# Fitting a nanobody to a phage endoprotease

The target, a bacterial phage endoprotease, presents a surface of helices and loops where exposed hydrocarbon lies among acidic and basic groups. A binder must cover the nonpolar parts without stripping water from a charge it cannot pair. Nothing here has been measured in a binding experiment: both structures and outcomes are computed predictions.

Target sequence: MTRDETINFLRREQQIDDMKAVMSTPEGRRFIWRQLGEAGVFRPSFVAGSPDTTSFNEGSRNCGLLLLAEIMSEAPENFLIMQKEAIENERRNKKETDRNIGRGDFDN

Starting nanobody sequence: QVQLQESGGGLVQAGDSLRLSCTTSGSTSGIYLLGWFRQAPGEEREFGASITDNGRTEYADSVKGRFTISRDNAKNTVYLQMNSLKAEDTAVYYCAAFLLRGSLSAEFVWYWGQGTQVTVSS

Predicted complex (target, then binder):
């Protein structure tokens, strides 16, 4: 292995270790999940009548898909956990919102 | 729309080897990752090993060096070679496929096999 190949190998190993560290904590998983959502990974890019907006959304979503691919390549062990946590958090947030609306709790 | 069928489980002695197989069928375009998870009684399903469409592999620390994931694309089959088996490897082993669907219905979809029991006696 050449010197350049050794340096690239070590850099790659650091990148993998960083992704594993981020994915190993609930805080890191919530952060990553939010980034995927903001990039548009969970929604269509298409906007009827606006090809420029559609193209922009496709670019943003592609960045999120590259992040997703990196997660699945480097730290797949915690992806299922992240997904389950996100579903539960969404269920909890919806329940909280429904309770506030349904109780007429508008004194906030 | 992806079907996964595991085989190769069984009862073995500690120190033995066992090879699991998983055949994939159905609408397999878009599979990004194939892998093996396992679930011991009373525990949550945990990651074991994975292989991506470009051949990159990952392993849980508890099996690294002992387990090897591989695939044969001509046979639509992924394998888990399990060496130096230990009692703590006793679990139901599930084959898993992770897919990303197209931009109009962007969904993360996990497909699971029925599982195959691996029991390691001391």
């Amino acid at each position: 292995m050449t010197r350049d190949e050794t340096i690239n190998f070590l850099r790659r190993e650091q990148q993998i270790d960083d992704m594993k560290a981020v994915m190993s904590t609930p805080e890191g998983r919530r952060f990553i999940w939010r980034q995927l959502g903001e990039a548009g990974v969970f929604r269509p890019s298409f906007v009827a009548g606006s090809p420029d907006t559609t193209s922009f959304n496709e670019g943003s979503r592609n960045c999120g898909l590259l992040l997703l691919a990196e997660i699945m390549s480097e730290a797949p062990e915690n992806f299922l956990i992240m997904q389950k946590e996100a579903i539960e958090n969404e269920r909890r947030n919806k329940k909280e919102t429904d309770r506030n609306i349904g109780r007429g709790d508008f004194d906030n | 729309q992806v079907q996964l069928q595991e085989s190769g489980g069984g009862l073995v002695q500690a120190g033995d080897s066992l090879r699991l197989s998983c055949t994939t069928s159905g609408s397999t375009s878009g599979i990004y990752l194939l892998g093996w998870f396992r679930q011991a009684p009373g525990e949550e399903r945990e990651f074991g090993a994975s292989i991506t469409d470009n051949g990159r592999t990952e392993y849980a620390d508890s099996v690294k060096g002992r387990f090897t994931i591989s695939r044969d694309n001509a046979k639509n089959t992924v394998y888990l070679q399990m060496n130096s088996l230990k009692a703590e490897d006793t679990a139901v082993y599930y084959c898993a496929a992770f897919l990303l669907r197209g931009s109009l219905s962007a969904e993360f979809v996990w497909y699971w096999g029925q599982g195959t029991q691996v029991t390691v006696s001391s």

Residues are numbered sequentially along each chain, not by an antibody convention. Every substitution is in the nanobody, and each mutant is compared with the reference, the best design up to that point.

Initially, the nanobody's CDR3 loop lays F98, F108 and W110 against a nonpolar patch that includes target F42, L68, M72 and F79. CDR1 meets target A69 and M72, while CDR2 lies beside target S73 and P76.

## S50R

With S50R, the modelled interface deteriorates. The CDR2 serine only grazes target P76, and with arginine the nanobody cannot be placed reliably. The position may lack room for a long, charged side chain.

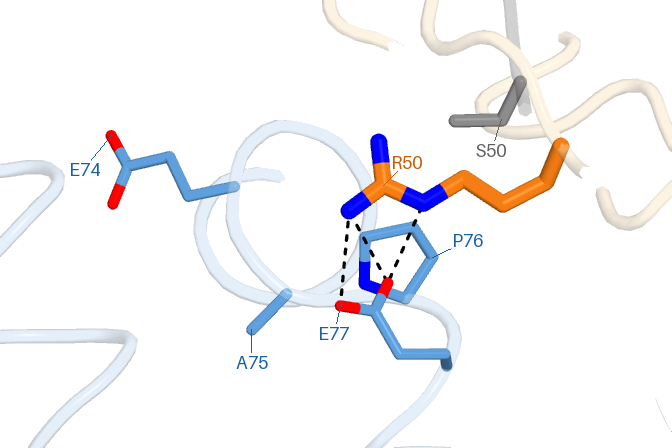
S50R near target P76 and E77, with the old side chain gray, the new one orange and target residues blue. Each close-up shows one of several predicted models, with close polar atoms joined by dashes; the text goes by what most predictions agree on, which may be fewer bonds.

## F108M

Predicted binding is much stronger with F108M, which becomes the reference. The CDR3 phenylalanine touches target W33, V41, F42, L68 and F79. Methionine keeps W33 and F42 and reaches Q83, while nanobody Y32 gains contact with target L68. A flexible side chain may let the loops settle better in this particular design.

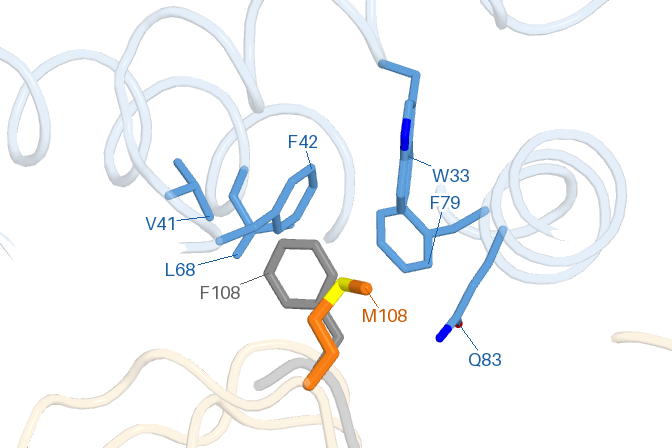
F108M among target W33, F42, F79 and Q83.

## F98L

F98L is computed to be strongly unfavorable and is discarded. The CDR3 ring lies against target L68, M72 and F79, whereas the leucine mutant finds no dependable binding geometry. Leucine is also nonpolar, so the ring's size and flat face probably matter.

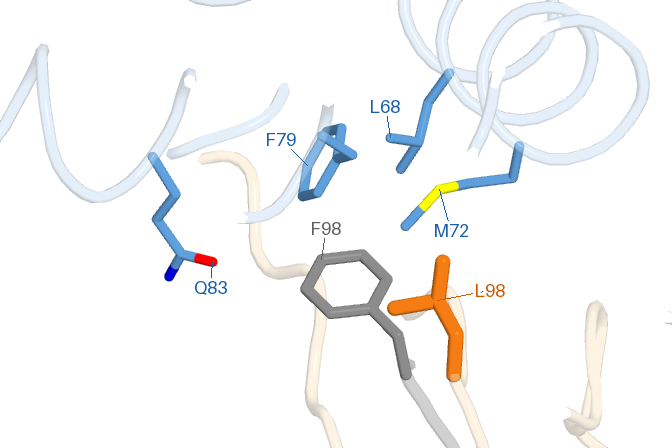
F98L, overlaid on the earlier pose, beside target L68, M72 and F79.

## E58N

Predicted affinity increases with E58N, and the substitution is kept. The CDR2 glutamate forms a salt bridge with target K20 but also sits near the acidic target E77. Asparagine hydrogen-bonds to K20 and the backbone of S73 while still touching P76. Relief of repulsion, together with the new hydrogen bonds, plausibly outweighs the lost salt bridge.

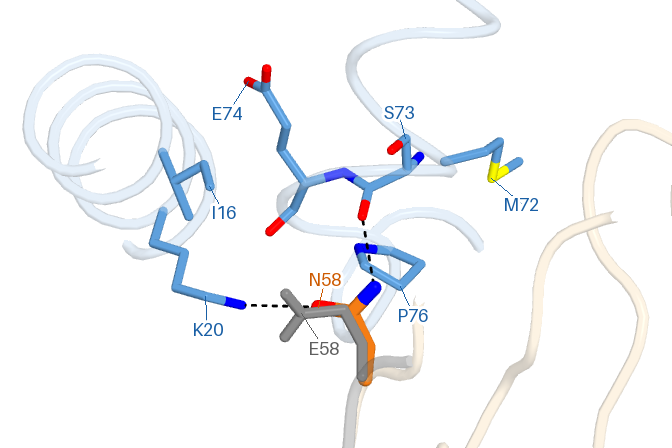
E58N with target K20, S73 and P76.

## T52L + A106G + M108F

The modelled interface improves with T52L + A106G + M108F, making this the reference. In CDR2, leucine rests against target S73, which threonine only brushes. In CDR3, glycine trades alanine's contacts with target F42 and R43 for light contact along the V41 to P44 loop and with R61. The restored F108 meets target V41, F42, L65 and L68.

Nanobody F98 and L100 lose target L68, and N58 loses its bond to target K20. Glycine may let the ring sit differently, but no substitution can be credited alone. Methionine's earlier advantage may depend on its neighbors.

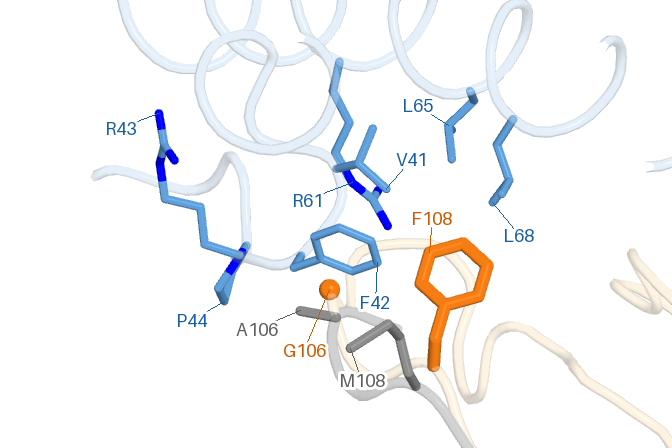
M108F and A106G near target V41, F42, L65 and L68.

## N58Y

N58Y makes predicted binding much weaker and is dropped. Asparagine's bond to the target S73 backbone and its contact with P76 give way to an uncertain pose. Tyrosine is probably too bulky to reproduce that close polar fit.

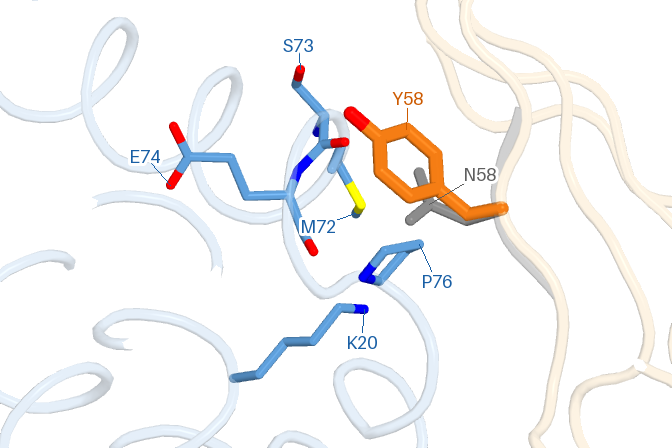
N58Y, overlaid on the earlier pose, near target S73 and P76.

## L100Q

Predicted affinity is essentially unchanged by L100Q, so the reference stands. Both leucine and glutamine at this CDR3 position merely skim target R61, although the backbone of nanobody L104 gains a hydrogen bond to that arginine. So peripheral a side chain can apparently be either polar or nonpolar.

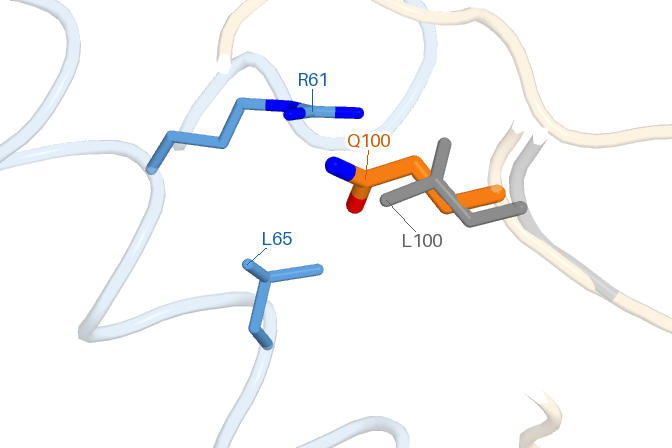
L100Q beside target R61 and L65.

## G106D

The modelled interface deteriorates sharply with G106D, and glycine stays. It lies lightly along target V41 to P44 and R61, whereas aspartate leaves the complex poorly defined. Although target R43 and R61 offer positive charge, crowding or the cost of dehydrating a carboxylate may dominate.

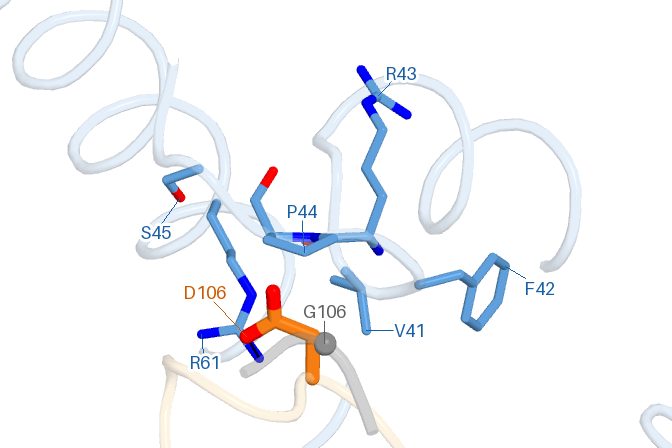
G106D beside target F42, R43, P44 and R61.

## R56T + L104K + F108L

R56T + L104K + F108L is computed to be unfavorable and is not retained. Threonine in CDR2 gives up arginine's hydrogen bonds to the side chain and backbone of target S73. Position 104 in CDR3 remains marginal. L108 keeps target V41, F42 and L68 but misses L65, and nanobody W110 loses target F79. Contacts gained by nanobody L33 and F98 apparently do not compensate, though the cost cannot be assigned to one substitution.

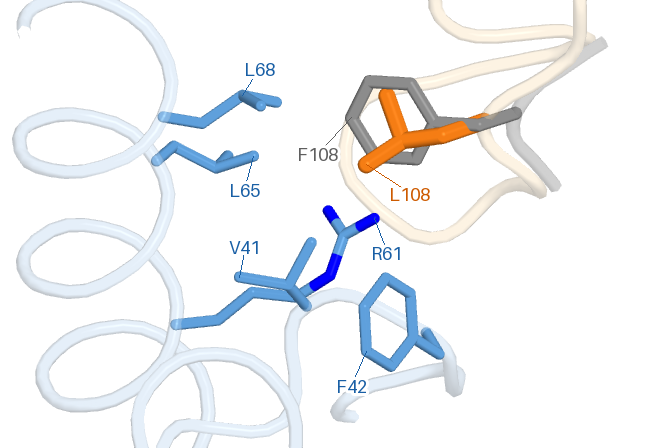
F108L among target V41, F42, L65 and L68.

## N58D

Predicted affinity decreases steeply with N58D, which is rejected. The mutant yields no trustworthy pose in place of asparagine's contacts with target S73 and P76. Aspartate has nearly the same shape, which points to chemistry: it lacks the amide hydrogen-bond donor and returns negative charge to the vicinity of target E74 and E77.

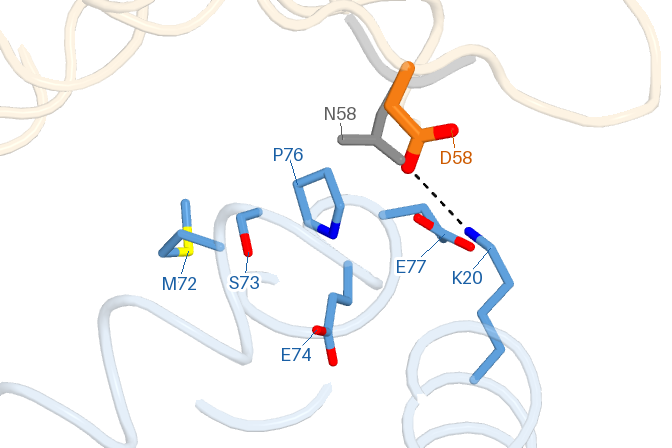
N58D near target S73, E74 and E77.

## F98L

Tested in the current reference, F98L again makes predicted binding much weaker and is set aside. Here the ring contacts target M72 and F79 but not L68, and leucine still fails to give a well-defined complex. The preference for phenylalanine thus holds in both backgrounds.

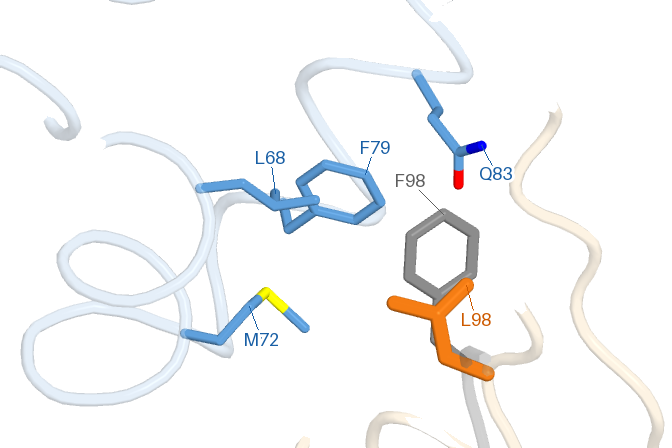
F98L beside target M72 and F79.

## L33D + R56P + N58D

L33D + R56P + N58D is computed to be highly unfavorable, leaving the reference in place. The nanobody shifts across the target. Its CDR1 residue 33 leaves target M72 for L80 and Q83, P56 meets target E77 instead of bonding to S73, and D58 pairs with target K84. Framework E44 switches from target K84 to K94, and framework F47 loses target P76. New salt bridges in a displaced pose need not repay the contacts abandoned.

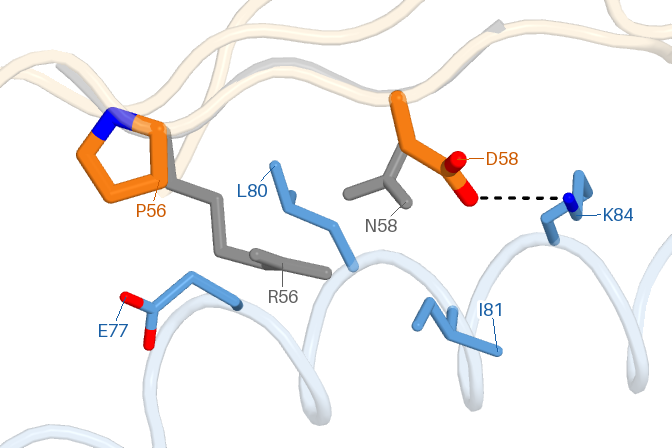
N58D and R56P near target E77, L80 and K84, with the old binder overlaid on the new pose.

## Y32W + L52R + G106A

The modelled interface deteriorates markedly with Y32W + L52R + G106A, and none is kept. W32 in CDR1 adds target L65 to tyrosine's contacts with L68 and A69. R52 keeps target S73, touches M72 and hydrogen-bonds to the A69 backbone, while A106 presses against target F42, R43 and P44. These added contacts do not explain the loss.

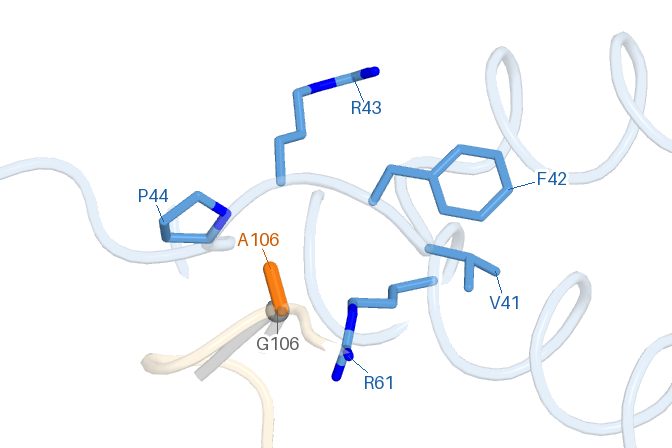
G106A against target F42, R43 and P44.

## Y32Q + R56H + W110V

Predicted binding is far weaker for Y32Q + R56H + W110V, which cannot be positioned with confidence and is discarded. It removes the tyrosine ring from target L68 and A69, the arginine from target S73, and the tryptophan that covers target F79 and L80 and hydrogen-bonds to Q83. Any of these losses could be responsible.

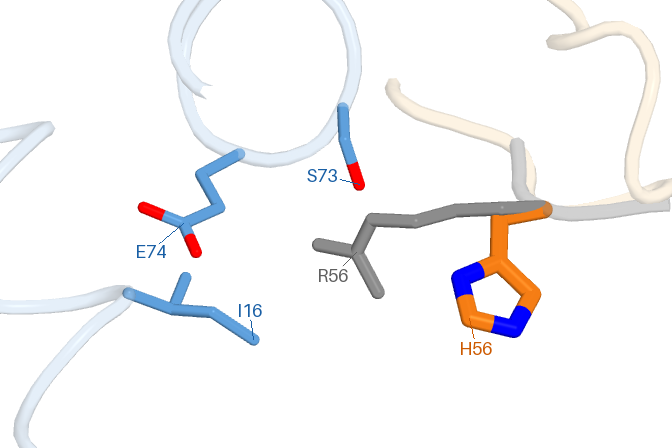
R56H, overlaid on the earlier pose, near target I16, S73 and E74.

## R56L + S105F + G106N

With R56L + S105F + G106N, predicted affinity decreases greatly, and the reference is unchanged. Leucine cannot make arginine's hydrogen bonds to target S73. In CDR3, the backbone bond from S105 to target R61 disappears, and neither F105 nor N106 holds a steady contact. Despite some gains around target M72 and Q83, the E44 salt bridge to target K84 also breaks. Larger side chains may push this CDR3 segment away, though their effects are not separable.

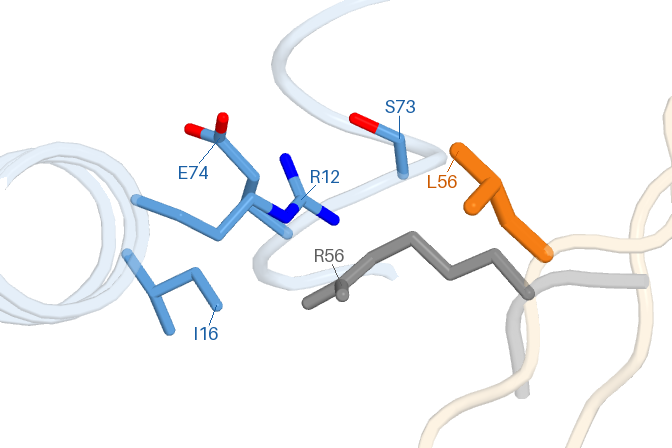
R56L near target R12, I16 and S73.

## L52Y

L52Y is computed to be very unfavorable and is not adopted. Leucine rests against target S73, but tyrosine leaves the nanobody without a credible placement. A long, rigid ring may not fit so close to the target helix.

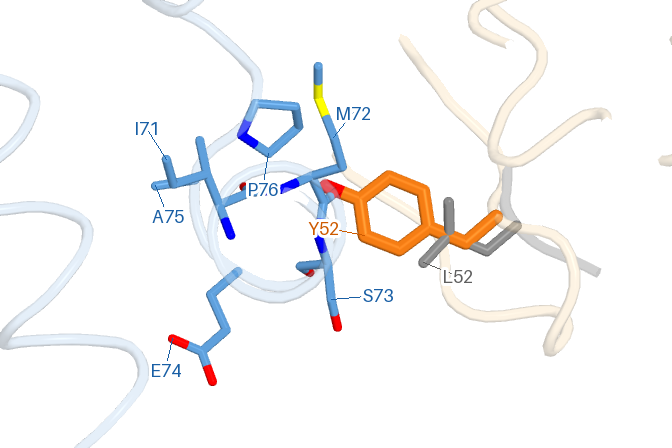
L52Y, overlaid on the earlier pose, beside target M72 and S73.

## N58K + S103G + F108M

Predicted binding is much weaker with N58K + S103G + F108M, so the reference remains. K58 forms a salt bridge with target E77 but approaches the like-charged K20, and both it and nanobody R56 lack the earlier bonds to the target S73 backbone. G103 in CDR3 makes only glancing contact. M108 keeps target F42 and reaches F79 and Q83, but leaves V41, L65 and L68. Methionine, favorable earlier, does not rescue this combination, and its own share is unknown.

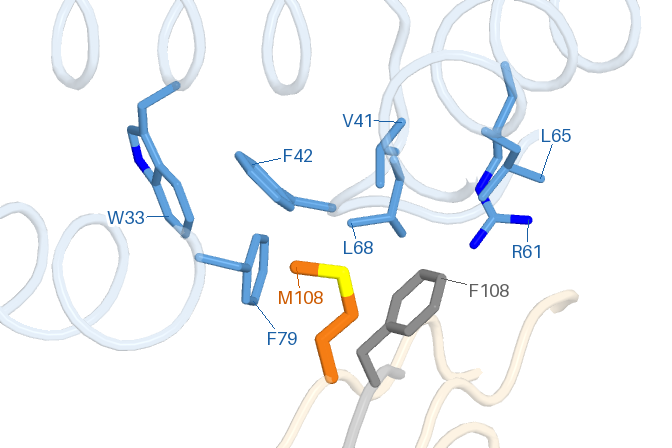
F108M among target F42, L65, L68 and F79.

## The resulting design

The best design carries T52L + E58N + A106G, with position 108 back at phenylalanine. Its predicted binding is much stronger than that of the starting nanobody, and its modelled interface is moderately confident.

Final nanobody sequence: QVQLQESGGGLVQAGDSLRLSCTTSGSTSGIYLLGWFRQAPGEEREFGASILDNGRTNYADSVKGRFTISRDNAKNTVYLQMNSLKAEDTAVYYCAAFLLRGSLSGEFVWYWGQGTQVTVSS

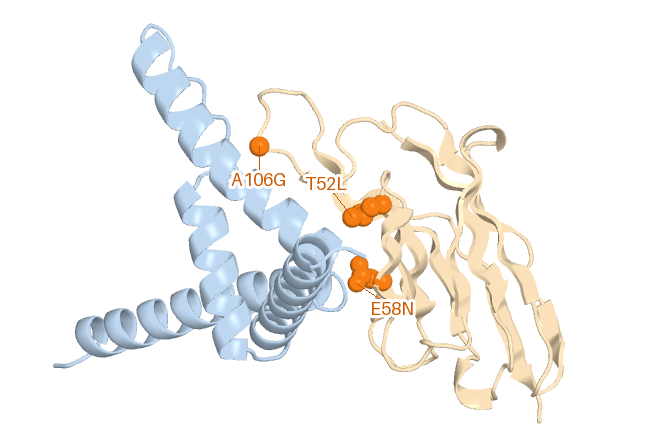
The final complex, with the target pale blue, the nanobody pale orange and side chains that differ from the start as orange spheres.

## What this target asks of a binder

The predictions favor aromatic cover for the nonpolar patch. The clearest case is nanobody F98 against target M72 and F79, where leucine does not suffice. Position 108 suits a large nonpolar side chain near target F42, with the choice of phenylalanine or methionine apparently depending on context. Nanobody Y32, L33 and W110 extend this cover, although they are only varied in combinations.

Around target S73, the predictions favor a compact, neutral amide at nanobody position 58, between the opposite charges of target K20 and E77. The best design also has L52 and a hydrogen-bonding R56 here, and a small G106 beside the target's V41 to P44 loop, none proven individually. Position 100 tolerates glutamine.

The predictions disfavor acidic groups at nanobody positions 58 and 106, tyrosine at 52 or 58, and arginine at 50. Extra contacts or salt bridges alone are no assurance of stronger predicted binding.